Substitutions in a nanobody designed against a glycine reductase complex protein

The target was a glycine reductase complex protein from Vescimonas.

Target sequence: MYLIVTNNPMAAKEFAGQGEVRLYPEDTYREILVRARDLVYIGHRLCNHPLYGSLRPHETPYRTVVLSDRPQTPDEEECLIMSEAITRIDTFTPPDRAKMPQRILEDYQMIDCSLVRNTFAF

Starting nanobody: QVQLQESGGGSVQPGGSLTLSCAASGYTFRIESMGWFRQAPGKENEGVAAILAQTGRTTYADSVKGRFTISRDNAKDTVYLRMNSLKPEDTAIYYCASLATDISTGRVSLYWGQGTQVTVSS

Folding the sequences together gives this model.
Amino acid sequence: MYLIVTNNPMAAKEFAGQGEVRLYPEDTYREILVRARDLVYIGHRLCNHPLYGSLRPHETPYRTVVLSDRPQTPDEEECLIMSEAITRIDTFTPPDRAKMPQRILEDYQMIDCSLVRNTFAF
Amino acid sequence: QVQLQESGGGSVQPGGSLTLSCAASGYTFRIESMGWFRQAPGKENEGVAAILAQTGRTTYADSVKGRFTISRDNAKDTVYLRMNSLKPEDTAIYYCASLATDISTGRVSLYWGQGTQVTVSS
């Protein structure tokens, strides 16, 4: 089972069967990464890459991070992945959800789900 | 290299309280977070509480929320874990840990104290 931290309500619904979902719909994607980093810092294992391997991670307002449901000894490489991800997204101007049409927001929610879905494929 | 000095462990009866402390020292490091981990006999290492050095934000394992409080000395790299309402299942070796960045290399590493025993028994 997993611990899933997201600001994407579509992901919260789709992945509810995979474990505990913590949905923060008013969070920016940066705030999601900070929440996930703090969980990794106390020993939750990182189960997907927080930027999905994207060249332009800032183009979507949504972020979903999948973690192990129980803390263990923190992994130094996963801690570094989280700190570097936050540093990298800070080099970009974040999108403004208030200026996006609802249809575009829903498209980004769907894309976010598709990028995370492979985490659970086995 | 960061050095961690723990104190405050001991034996108490169920319902009792203890406060652990941990002082960090070192050269050329930026402390990112400090926290407490525990390992009971036959169990995996478990994150208990962590505090972020720059913001003071705290995170707790669900098993200790409402009973344990982590805090940081404003002027020092010292953290405290106040443990109230102790239960036999809190019996473990408690380790202080510090996540720190080496200023010269940018490498993030996790440093550990020696551990202090907490025993809760009737």

All structures and binding effects described here were predicted by computation, and none was measured.

The first mutant was V108→S, in the binder's CDR3 (numbering is sequential along each chain). The valine only grazed target E76. Predicted affinity was lower, and the starting design remained the parent. The mutant had no reliable pose, but a small polar side chain may have suited this spot less than a nonpolar one.

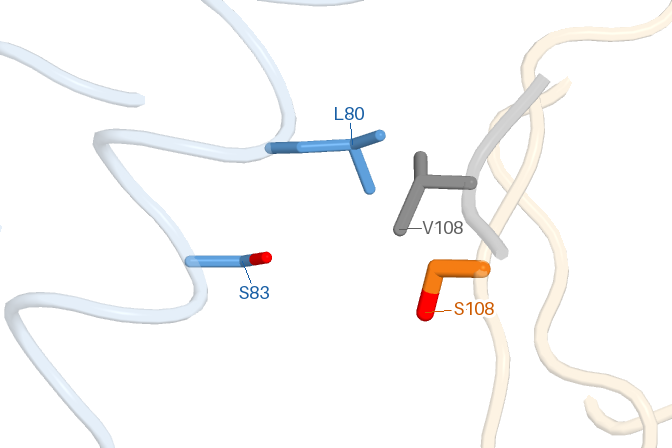
V108→S near target L80 and S83, with the old side chain gray, the new one orange and target residues blue. Throughout, dashed lines are the polar contacts of just the one model drawn; some don't hold up in repeat predictions, and the text doesn't count them.

V108→P replaced the same valine beside target E76. This mutant was far superior by the score and became the parent. Proline rested against target C79 and L80, so the gain plausibly came from covering a hydrophobic patch of helix that valine had left unused.

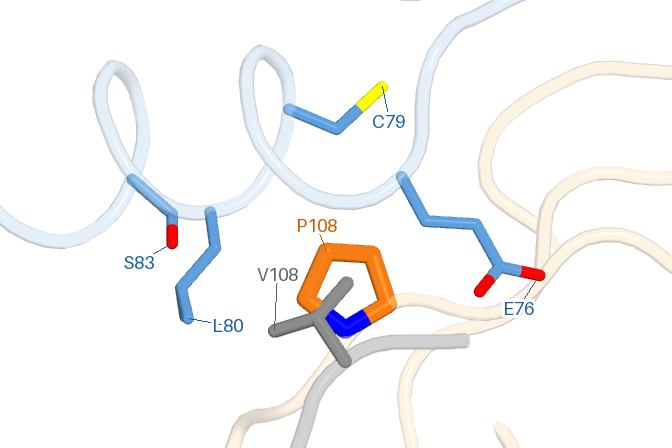
V108→P with target E76, C79, L80 and S83.

L110→H changed a CDR3 leucine that lay against target P74 and E76 and made a backbone hydrogen bond to E76. Predicted affinity was much lower. No dependable pose emerged, and the polar ring was probably a poor substitute for leucine's nonpolar packing.

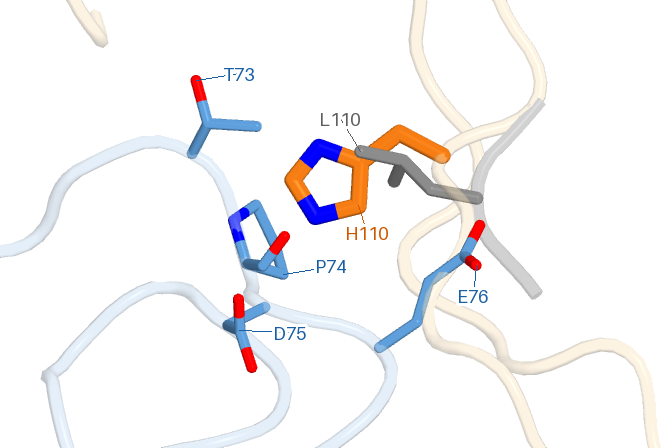
L110→H laid onto the parent's pose, with target T73, P74, D75 and E76.

Next door, S109→D replaced a serine in only faint contact with target E76. The mutant proved far inferior by the score and could not be placed with confidence. Repulsion between the new carboxylate and that glutamate was a likely cause.

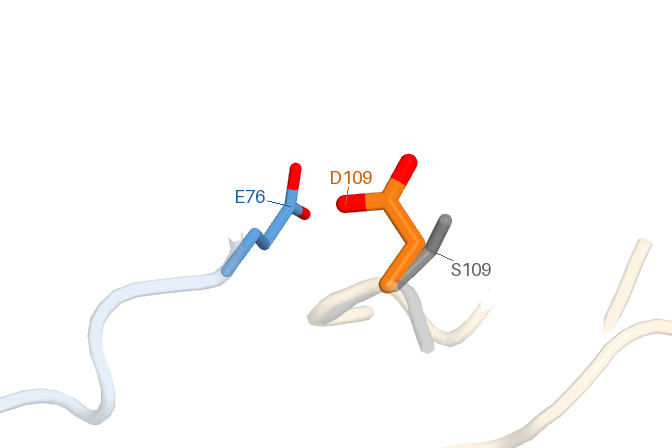
S109→D laid onto the parent's pose, beside target E76.

P108→G removed the ring that sat on target C79 and L80. The result was a much lower predicted affinity, with no trustworthy pose. Glycine has no side chain to cover the patch, and it may also have loosened the loop.

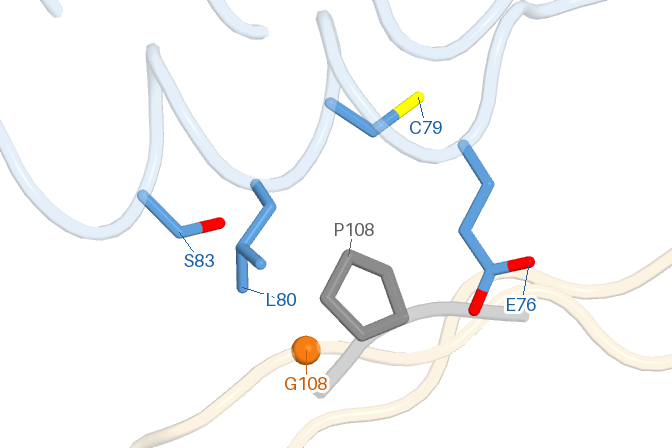
P108→G with target E76, C79, L80 and S83.

In CDR2, T59→I altered a threonine that leaned on target I42. It was inferior by the score. Isoleucine kept that contact and also reached target H44 and P71, so the contacts did not explain the loss: touching more of the target was no guarantee of improvement.

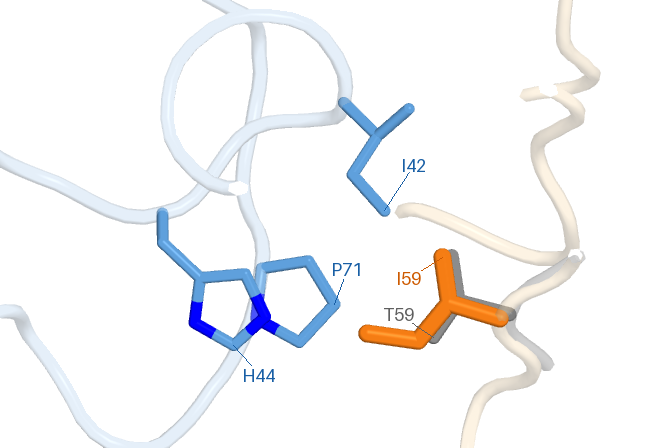
T59→I among target I42, H44 and P71.

L99→H exchanged the CDR3 leucine that nestled against target Y41 and C79. Predicted affinity came out far lower. The pose was uncertain, but an aromatic ring and a cysteine make a largely nonpolar surface, which presumably accommodated histidine poorly.

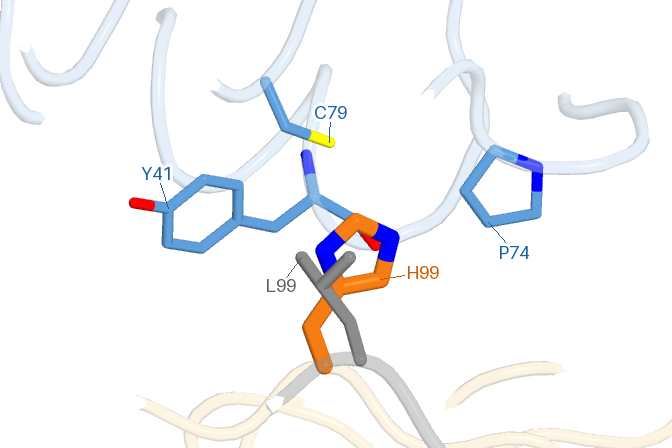
L99→H with target Y41, P74 and C79.

L99→M put methionine in place of that leucine on target Y41 and C79. Predicted affinity was essentially unchanged, and the parent kept leucine. Methionine held both contacts and added target P74 and E76, while binder S33 and L52 gained packing against target Y41. A flexible nonpolar chain seemed able to do leucine's job, though the extra contacts brought no clear benefit.

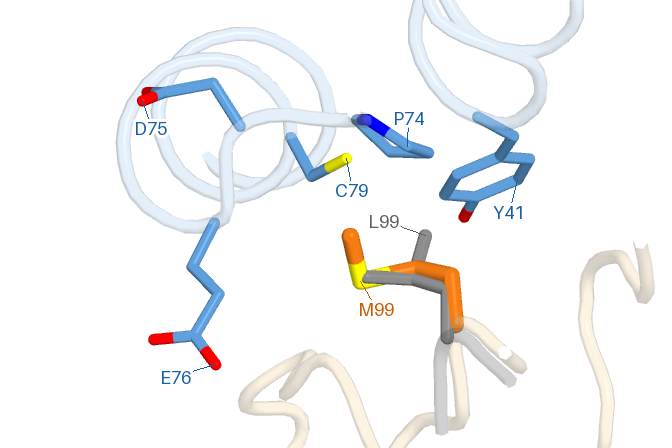
L99→M with target Y41, P74, E76 and C79.

P108→T swapped the proline on target C79 and L80 for threonine. By the score it was far inferior, and its pose was unresolved. As with serine, a short side chain bearing a hydroxyl was probably a poor match for the hydrophobic patch.

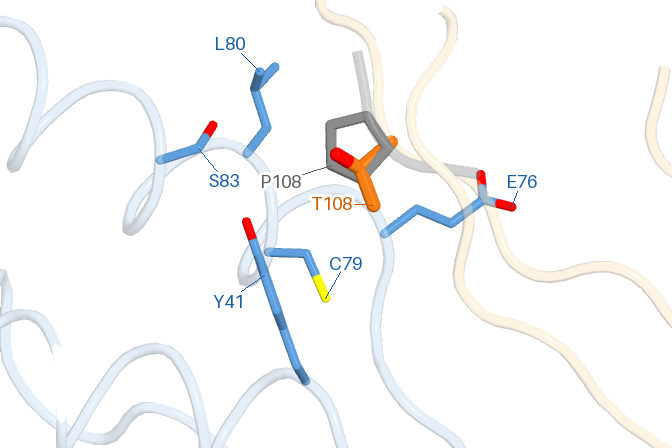
P108→T laid onto the parent's pose, near target Y41, E76, C79 and L80.

L99→Y placed tyrosine where leucine met target Y41 and C79. Predicted affinity was much lower, and no convincing pose was found. Taken with histidine and methionine, this suggested a site that accepted aliphatic chains but could not readily fit a rigid ring carrying polar atoms.

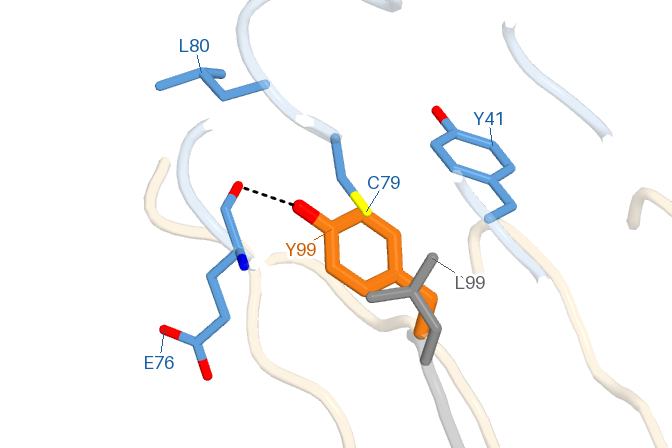
L99→Y with target Y41, E76, C79 and L80.

Q54→E changed a CDR2 glutamine that had no lasting contact with the target. Predicted affinity was higher, and the mutant became the parent, carrying E54 alongside P108. The glutamate formed a salt bridge with target R37. Nearby, binder T55 gained a hydrogen bond and binder R57 a salt bridge, both to target D38. Binder L52 settled against target Y41, while binder S33 lost its hydrogen bond to that tyrosine's backbone. Complementary charges likely helped seat CDR2 on this helix.

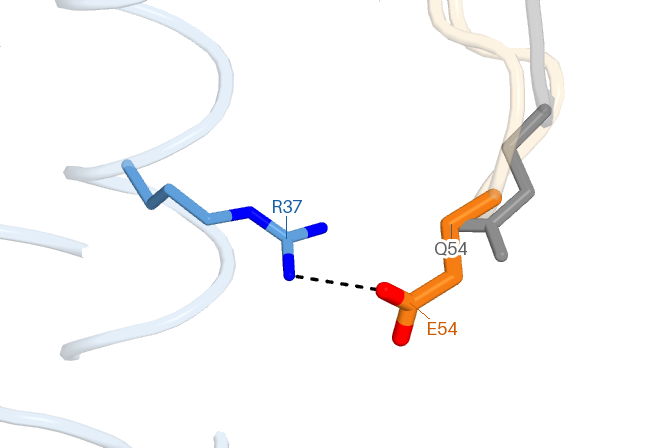
Q54→E beside target R37.

R57→Q neutralized the CDR2 arginine that paired with target D38 while lying near the like charge of target R35. The mutant was far inferior by the score. Glutamine only brushed D38, and the binder shifted. Its framework F37 met target I42, and its E44 and N45 hydrogen-bonded to target Q72 and T73, respectively. However, binder E32 left target Y41, binder L52 left target I42, and binder E54 lost its bridge to target R37. The arginine's salt bridge apparently outweighed any repulsion it suffered.

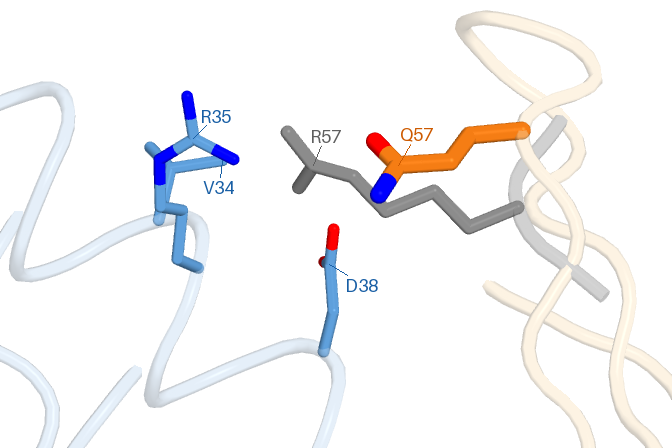
R57→Q with target V34, R35 and D38.

T55→H replaced the CDR2 threonine that hydrogen-bonded to target D38. This gave a much lower predicted affinity. Histidine scarcely reached D38, and the bridge from binder E54 to target R37 disappeared too. The larger ring may have disturbed a group of polar contacts that depended on one another.

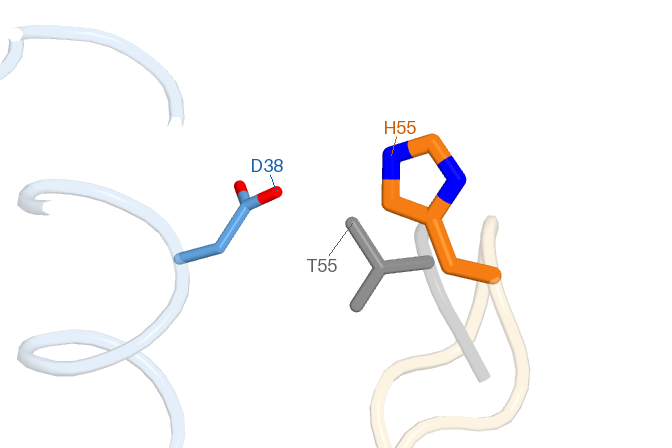
T55→H near target D38, with the parent laid onto the mutant's pose.

E54→Y substituted tyrosine for the glutamate paired with target R37. The mutant was superior by the score, so Y54 was carried forward with P108. Tyrosine itself made no persistent target contact. The pose moved, bringing binder F37 onto target I42 and giving binder E44 and N45 hydrogen bonds to target Q72 and T73. Binder E32 lost target Y41, and binder L52 lost target D38 and I42. The benefit may have come from this reseating, but the same framework contacts had appeared with R57→Q, so they could not explain it alone.

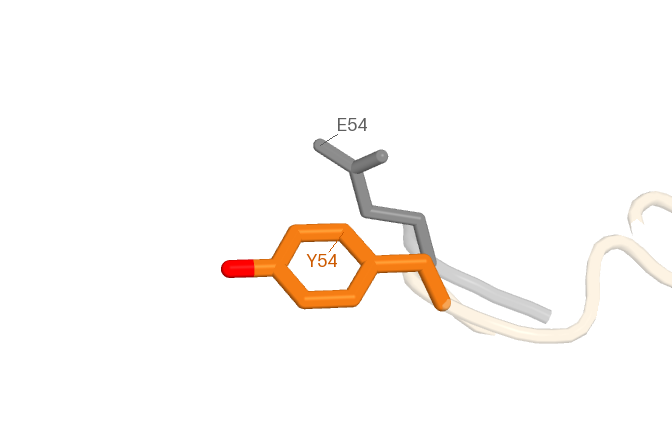
E54→Y, with the parent laid onto the mutant's pose and no target residue near enough to draw.

R107→E reversed the charge of a CDR3 arginine that formed a salt bridge with target E77. Predicted affinity was far lower. There was no reliable pose to inspect, but turning an attraction into a repulsion at this acidic stretch was the simplest explanation.

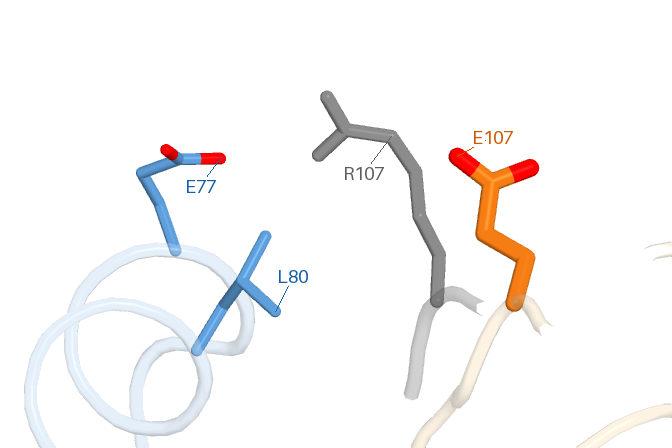
R107→E laid onto the parent's pose, with target E77 and L80.

A50→Y enlarged a CDR2 alanine that lightly touched target I42. It was far inferior by the score. Tyrosine pressed against target I42 and P74, and the binder moved. Its E32 gained packing on target Y41, its S33 hydrogen-bonded to that residue's backbone, and its F37 traded target I42 for T73. The hydrogen bonds from binder E44 and N45 to target Q72 and T73 were lost. The bulky ring probably acted as a wedge, displacing the framework from the target loop.

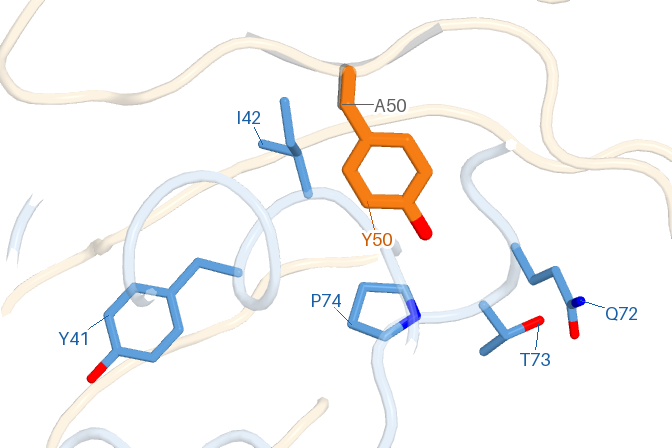
A50→Y near target Y41, I42, Q72, T73 and P74, with the parent laid onto the mutant's pose.

P108→L replaced the proline, which in this parent rested on target L80. Predicted affinity was about the same, and proline was retained. Leucine covered both C79 and L80 of the target, although binder R107 lost its salt bridge to target E77. This suggested that reaching the hydrophobic patch mattered more here than proline's particular backbone constraint.

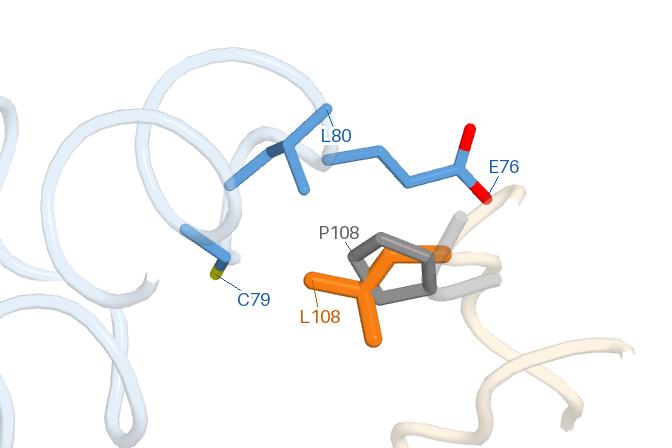
P108→L with target E76, C79 and L80.

The best design overall was Q54→Y + V108→P relative to the start, with a much higher predicted affinity and a confidently modelled interface.

Final nanobody: QVQLQESGGGSVQPGGSLTLSCAASGYTFRIESMGWFRQAPGKENEGVAAILAYTGRTTYADSVKGRFTISRDNAKDTVYLRMNSLKPEDTAIYYCASLATDISTGRPSLYWGQGTQVTVSS

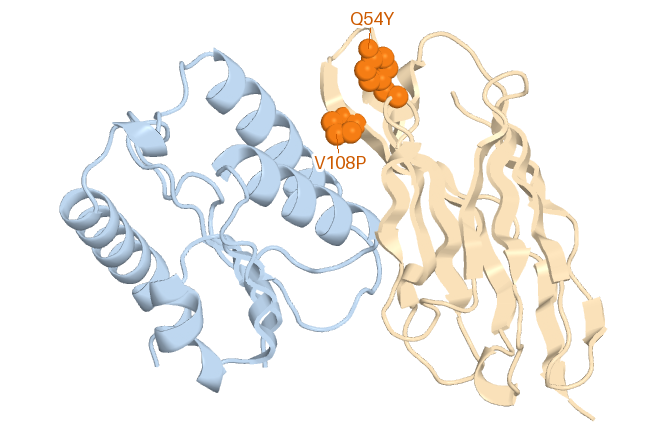
The final complex, with the target pale blue, the binder pale orange and the side chains that differ from the start as orange spheres.

For this target, the predictions favored a CDR3 with nonpolar side chains at three positions: leucine or methionine at 99 against target Y41 and C79, proline or leucine at 108 against target L80, and leucine at 110 against target P74 and E76. They also favored arginines at binder positions 57 and 107, paired with target D38 and E77. In CDR2, the modest side chains of A50, T55 and T59 each did better than the larger replacement tried. At binder position 54, glutamate improved on glutamine and tyrosine did better still, probably indirectly.

The framework also carried part of the final modelled interface, although it was never varied. Binder F37 lay on target I42 and P74, binder W112 lay on target T73 and P74, binder E44, N45 and G47 made polar contacts along the target loop from R70 to T73, and binder D62 paired with target R22.

The predictions disfavored histidine or tyrosine at binder position 99, histidine at 110, glycine or small hydroxyl side chains at 108, a bulky ring at 50 or 55, and loss of the positive charge at 57. They were also strongly against acidic residues at binder positions 107 and 109, which faced the target's own E77 and E76.